Q: The target is a phage tail protein from Ligilactobacillus, possibly a single domain of it: MMVKINTKKLGLKKPVFVKVTVKKIKLADMMMNKLLKLGIEQDRTELLKERDSSNEDFVNNAIKMNNMEIEFADSAFDFLQKALNLSNKERDLAEDNLTFEELGNYINYVIMRIKGQSEEDIKAMMNSEVKKDKDPKKELDA

The starting minibinder is: MKLSEIKEEILKILEEKVKELAKEFKPGSFAFKNIAHWILLEIVKEVTKKHGGVTDEERQQLIKDVAKDLEDIIEELEKQ

A model of the two together, with the target as the first chain:
Amino acid sequence: MMVKINTKKLGLKKPVFVKVTVKKIKLADMMMNKLLKLGIEQDRTELLKERDSSNEDFVNNAIKMNNMEIEFADSAFDFLQKALNLSNKERDLAEDNLTFEELGNYINYVIMRIKGQSEEDIKAMMNSEVKKDKDPKKELDA
Amino acid sequence: MKLSEIKEEILKILEEKVKELAKEFKPGSFAFKNIAHWILLEIVKEVTKKHGGVTDEERQQLIKDVAKDLEDIIEELEKQ
Repeated sequence: MMVKINTKKLGLKKPVFVKVTVKKIKLADMMMNKLLKLGIEQDRTELLKERDSSNEDFVNNAIKMNNMEIEFADSAFDFLQKALNLSNKERDLAEDNLTFEELGNYINYVIMRIKGQSEEDIKAMMNSEVKKDKDPKKELDA
Repeated sequence: MKLSEIKEEILKILEEKVKELAKEFKPGSFAFKNIAHWILLEIVKEVTKKHGGVTDEERQQLIKDVAKDLEDIIEELEKQ
């Protein structure tokens, strides 16, 4: 089964066609698990921030947060490179062009495509998430 | 079967699963929202397949409607 994956948000000019092999499904499942682990660590770090803490605790928590962000970003780009067969140059471009939020949204999109969700169904979900006062410029970014 | 009845079934299942997710993850967090999206699309796929006769356009409209309701559920959970 081949799926067409949009790569415009990575800064690439052409879509990628991915054969959905067991290897690709394993990659997607592993990335889903890393999202779960990130959520657990974010919750734990938020609870620690609410406690009175020494300067040493503050520094140690900041270092831990930095390491979690680095590890997640590296894992996400590793996933994208392997799942989409990106060159090192294409990966570098994506790393230079994506914010952390954009990266998370995009890996979720790729995971859902590999796991059999249609482009149109994903768009229907993503475009309906914006709940704020109407801003025509922001709606055009959908 | 009416689309409104299918939507109600989807929302019942979704709300139950999202409330369980909130026990493990902070509502509104990055990971929470991504997992909730995976759950939403899977529930819609399974329920619409179960009933049959749902066109692609009808399924996409269900997804849009349910996704808006999901945002309300997340906001309510964030206040807790």

A: All structures and binding outcomes here are computed predictions, not measurements.

Q: Is p.Lys26Arg + p.Asn34Leu + p.Ala67Phe a gain-of-binding variant?

A: Yes, it gains predicted binding and becomes the reference. In the binder's loop, Arg26 shifts a salt bridge from target Glu46 to Asp43. On helix 2, Leu34 trades a hydrogen bond with target Asn108 for packing against Leu35. On helix 3, Phe67 extends beyond target Met125 to Ser128 and Glu129. Added hydrophobic contact may help, but no substitution can be credited alone.

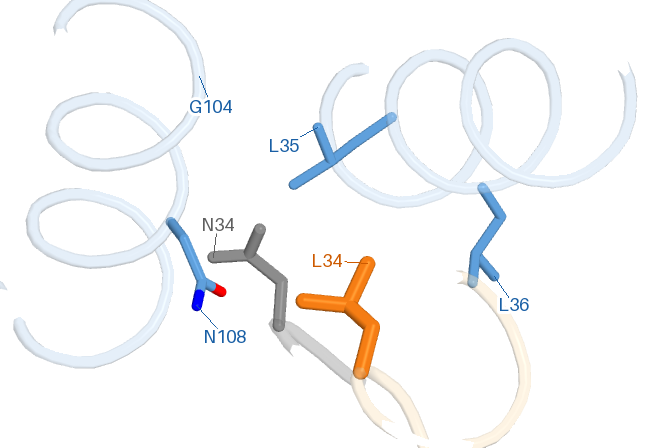
Binder p.Asn34Leu beside target Leu35 and Asn108, with the old side chain gray, the new orange and target residues blue. The close-ups each come from a single predicted structure, whose polar contacts are dashed; only those that persist from model to model count as bonds in the text.

Q: Does p.Arg26Pro + p.Arg59Tyr bind better or worse than the reference?

A: Far worse, in prediction. Both salt bridges are removed, from Arg26 to target Asp43 and from helix 3's Arg59 to target Asp121. No reliable pose emerges, so the new contacts are unknown.

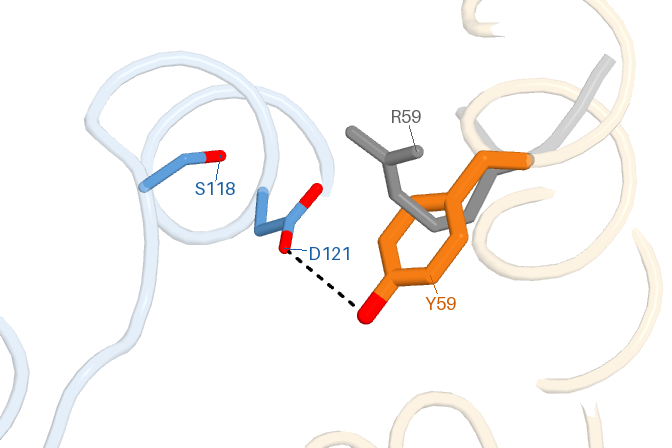
Binder p.Arg59Tyr with target Ser118 and Asp121.

Q: Is p.Leu40Ile + p.Arg59His tighter, looser or the same?

A: Much looser, as modelled. On helix 2, Leu40 only grazes target Met125, and Ile40 holds no lasting contact. His59 hydrogen-bonds to target Asp121, but mostly neutral histidine probably cannot replace arginine's charge.

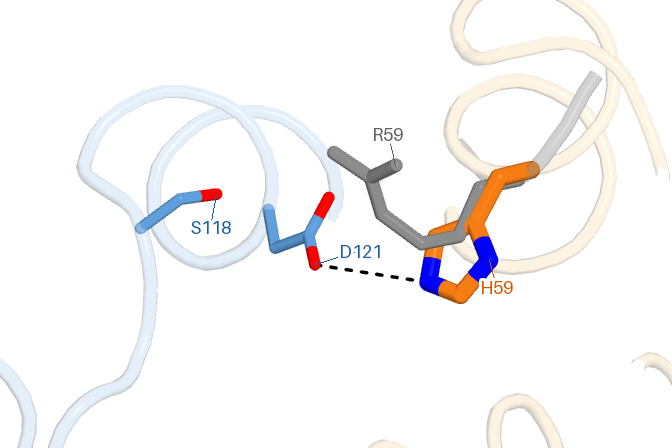
Binder p.Arg59His with target Ser118 and Asp121.

Q: Does p.Ser29Asn + p.Phe30Leu + p.Lys64Thr improve on the reference?

A: No, it is a predicted step backward. Asn29, just before helix 2, adds hydrogen bonds to target Asp43 and the Gly39 backbone, and Thr64 on helix 3 adds one to the target Ala124 backbone. However, Phe30 rests against target Gly39, whereas Leu30 only brushes Gln42. The binder's salt bridge to Asp43 and Trp38's hydrogen bond to target Asn108 also go, perhaps outweighing the gains.

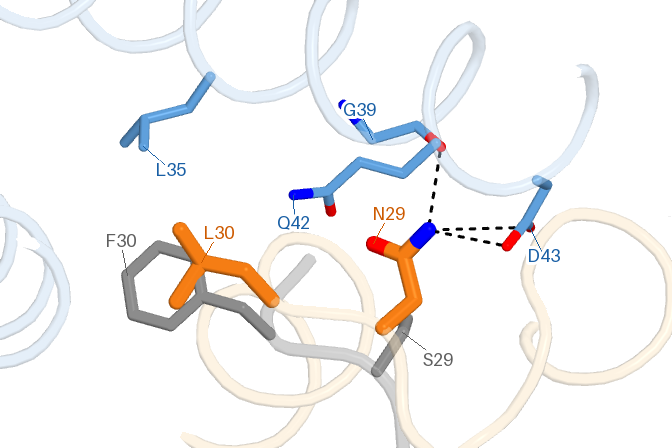
Binder p.Ser29Asn + p.Phe30Leu near target Gly39, Gln42 and Asp43, with the old binder overlaid on the new pose.

Q: How does p.Phe25Leu + p.Ala31Val rank against the reference?

A: Above it in predicted binding, so it becomes the reference. Loop residue 25 extends its contact from target Ile40 to Leu36 and Gly39. On helix 2, Val31 nestles against target Leu35 and Gly39, where alanine hardly reaches the surface. Binder Phe30 moves to target Glu101 and Gly104. Together, the branched side chains seem to fit this greasy patch better.

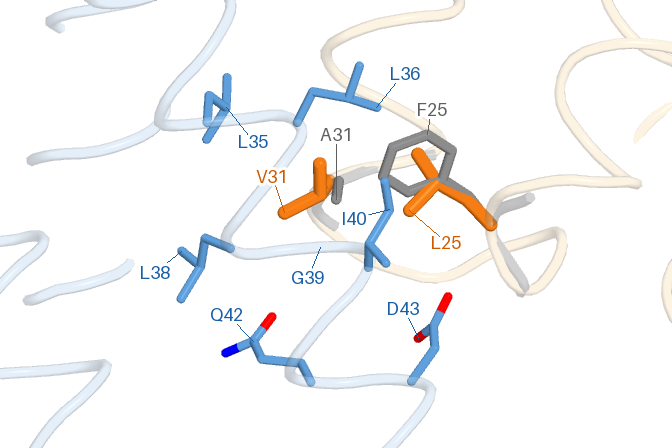
Binder p.Ala31Val + p.Phe25Leu near target Leu35, Leu36, Gly39 and Ile40, with the old binder overlaid on the new pose.

Q: Does p.Glu24Ala + p.Ile63Arg gain binding?

A: No, the predicted loss is large, with no dependable pose. Glu24 on helix 1 scarcely meets the target, while Ile63 on helix 3 sits against target Asp121, Ala124 and Met125. A long, charged side chain there is the likelier problem.

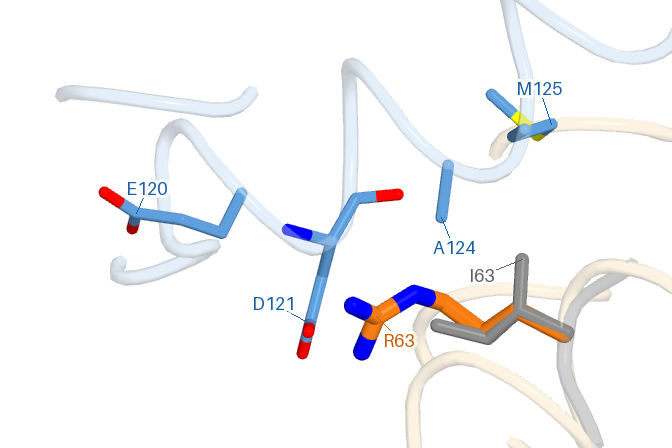
Binder p.Ile63Arg near target Asp121, Ala124 and Met125, with the variant overlaid on the earlier pose.

Q: Is binding better or worse with p.Leu25Ser?

A: Worse, by prediction. Serine gives up leucine's hold on target Leu36, Gly39 and Ile40, and binder Phe30 leaves target Glu101 and Gly104. This lone substitution suggests the loop needs a hydrophobic anchor.

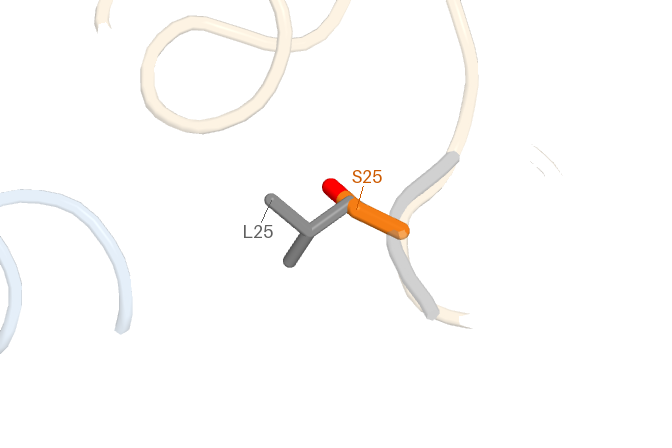
Binder p.Leu25Ser, with the old binder overlaid on the new pose and no target residue close enough to draw.

Q: What is the verdict on p.Ile63Ser?

A: Much looser predicted binding. Serine loses target Ala124 and only skims Asp121 and Met125. Nothing else is substituted, so isoleucine's nonpolar bulk appears important here.

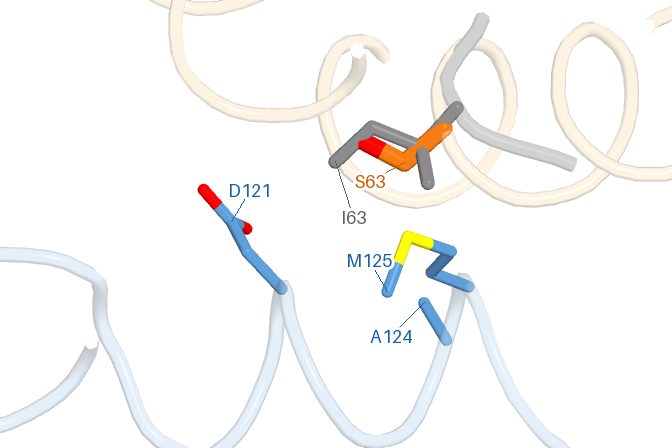
Binder p.Ile63Ser with target Asp121, Ala124 and Met125.

Q: Is p.Arg59Val an improvement?

A: No, it is a modelled setback. Valine hardly reaches target Asp121 and cannot form a salt bridge, and neighboring binder Gln60 also loses its hydrogen bond to Asp121. Arginine's length and charge probably both matter.

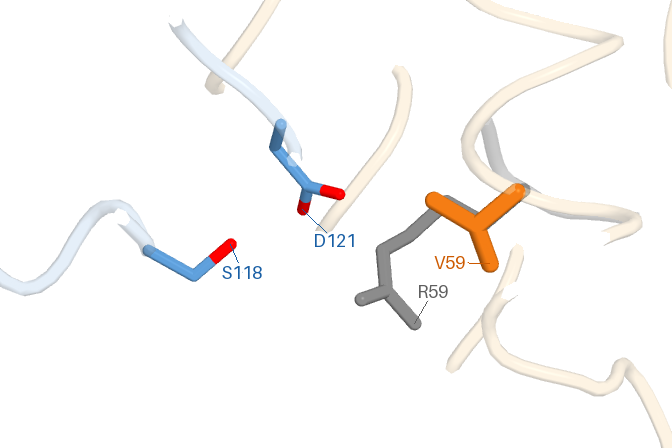
Binder p.Arg59Val with target Ser118 and Asp121.

Q: Where does p.Val31Ala + p.Arg59Gly + p.Phe67Tyr rank?

A: Far below the reference in predicted binding. Ala31 loses target Leu35 while picking up Ile40, Gly59 abandons target Asp121, and Tyr67 loses target Glu129. Each substitution could contribute.

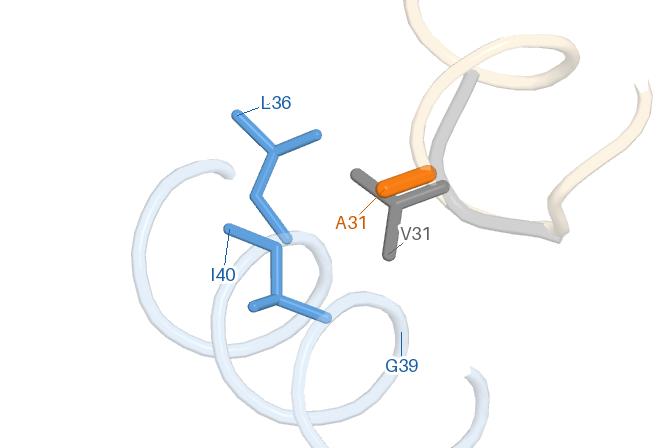
Binder p.Val31Ala near target Leu36, Gly39 and Ile40, with the old binder overlaid on the new pose.

Q: Does p.Leu25Asn + p.Leu34Ser + p.Ile63Arg count as a gain of binding?

A: No, predicted binding drops sharply and the pose is uncertain. Polar side chains replace hydrophobic ones across the interface, including Leu34, which in the reference lies against target Leu35, Gly104, Asn105 and Asn108. Lost nonpolar packing is a plausible cause.

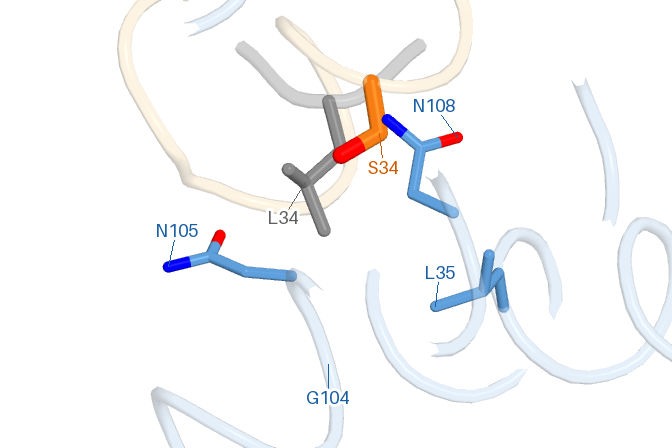
Binder p.Leu34Ser with target Leu35, Gly104, Asn105 and Asn108.

Q: Does p.Leu34Thr + p.Leu40Met leave binding better or worse?

A: Far worse, as computed. Met40 makes fuller contact with target Met125, but Thr34 loses target Gly104, Asn105 and the backbone hydrogen bond to Asn108. Threonine may be too short, and it suits helices less well than leucine.

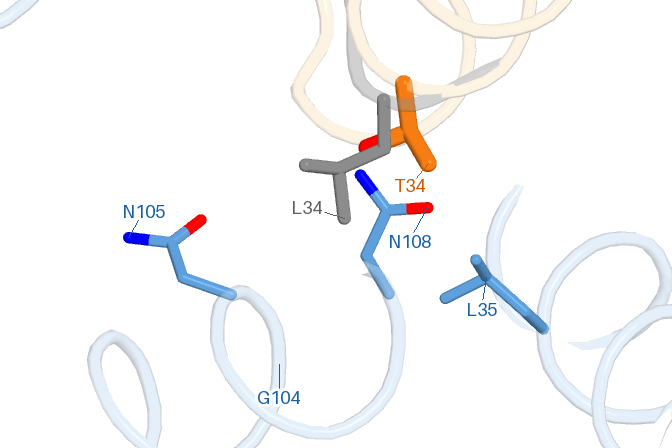
Binder p.Leu34Thr with target Leu35, Gly104, Asn105 and Asn108.

Q: Tighter, looser or the same for p.Leu25Lys + p.Arg26His + p.Glu42Leu?

A: Much looser, in prediction. Lys25 keeps only target Ile40, and His26 loses the backbone hydrogen bond to target Asp43. On helix 2, Leu42 cannot make glutamate's hydrogen bond to target Gln117. The blame cannot be divided among them.

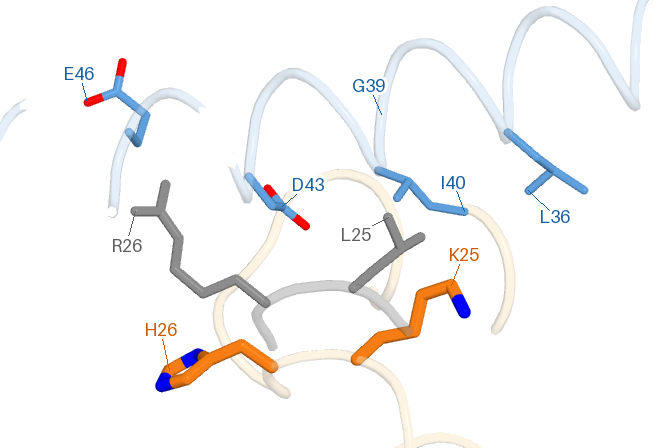
Binder p.Leu25Lys + p.Arg26His near target Leu36, Gly39, Ile40 and Asp43.

Q: Is p.Gln60His + p.Phe67Trp a step forward?

A: No, a large predicted step back. His60 retains glutamine's contacts with target Glu120, Asp121 and Ala124, including the hydrogen bond, while Trp67 loses only target Glu129. The contacts do not explain so large a drop.

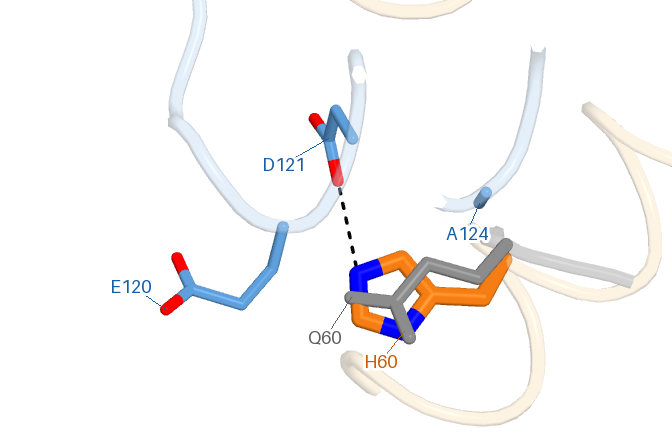
Binder p.Gln60His with target Glu120, Asp121 and Ala124.

Q: How does p.Phe30Asp + p.His37Met + p.Arg59Met compare with the reference?

A: Its predicted binding ranks far below. Asp30 leaves target Glu101, Gly104 and Asn105, possibly repelled by the glutamate. Met37 on helix 2 preserves contact with target Met125, but Met59 forfeits the Asp121 salt bridge. Binder Leu25 also comes away from the target.

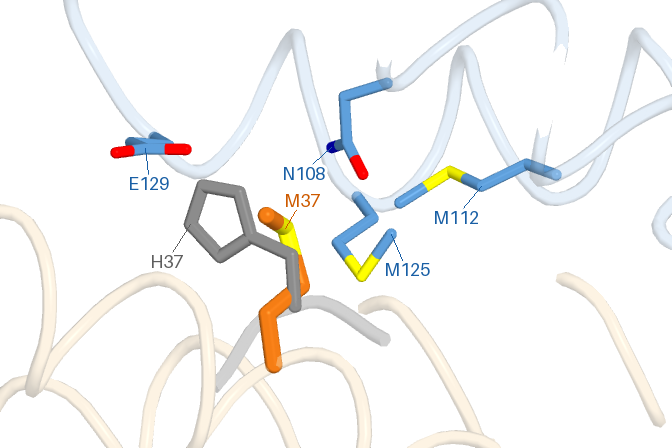
Binder p.His37Met with target Asn108, Met112, Met125 and Glu129.

Q: Is binding gained with p.Leu40Trp + p.Gln60Val?

A: No, the model predicts a large loss. Trp40 leans on target Met125, but binder Phe67 loses that contact, perhaps through crowding. Val60 keeps only target Glu120, giving up Ala124 and the hydrogen bond to Asp121.

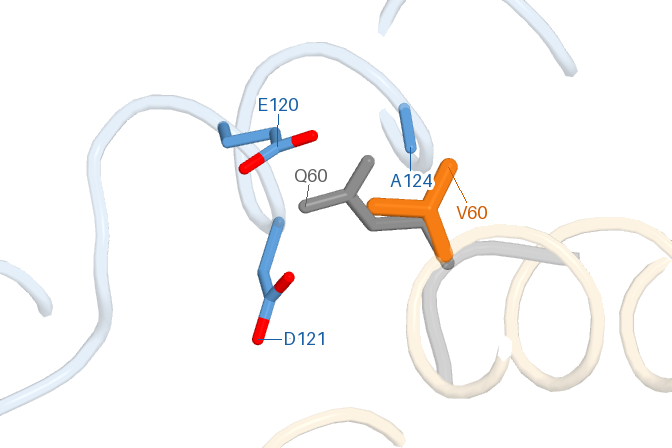
Binder p.Gln60Val with target Glu120, Asp121 and Ala124.

Q: Does p.Trp38Gln bind better or worse than the reference?

A: Better, as predicted, and it is carried forward. On helix 2, Gln38 keeps tryptophan's contacts with target Met32, Asn108 and Met112, including the Asn108 hydrogen bond, and loses Leu35. The contacts alone do not explain the gain, though a slimmer, flexible side chain may fit more easily.

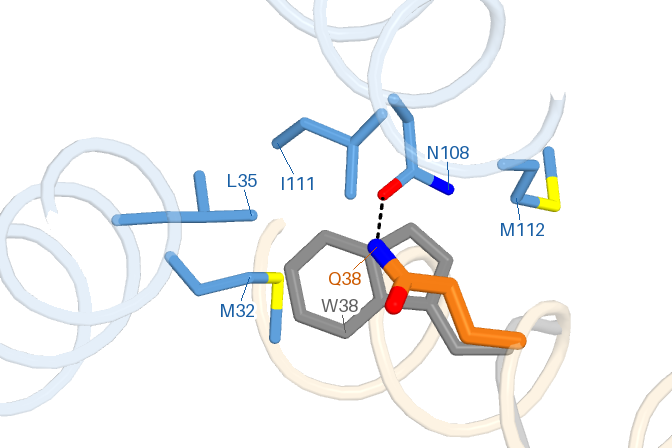
Binder p.Trp38Gln with target Met32, Leu35, Asn108 and Met112.

Q: Which design is best overall?

A: That last variant, which is predicted to bind far better than the start, in a confidently modelled pose. It carries p.Phe25Leu + p.Lys26Arg + p.Ala31Val + p.Asn34Leu + p.Trp38Gln + p.Ala67Phe.

Its sequence is: MKLSEIKEEILKILEEKVKELAKELRPGSFVFKLIAHQILLEIVKEVTKKHGGVTDEERQQLIKDVFKDLEDIIEELEKQ

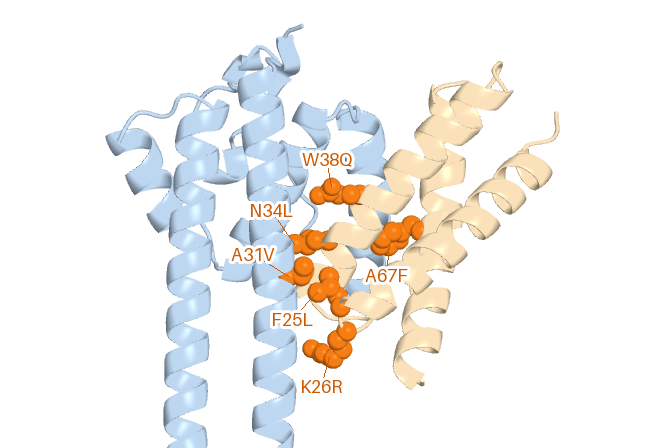
The final complex, with the target pale blue, the binder pale orange and side chains that differ from the start as orange spheres.

Q: What does this target want from a binder?

A: The predictions favor hydrophobic cover for two regions. Binder Leu25, Val31 and Leu34 cover the patch around target Leu35, Gly39 and Ile40, with Phe30 alongside at Gly104. Binder Leu41, Ile63 and Phe67 gather around target Met125. Polar partners complete the interface: binder Arg59 and Gln60 for target Asp121, and Gln38, preferred over tryptophan, for target Asn108.

Single substitutions give the clearest warnings: avoid a small polar residue at binder position 25 or 63, and a short, uncharged one at 59. Combined substitutions also argue, less certainly, against polar residues at 34, an acid at 30 and larger rings at 67.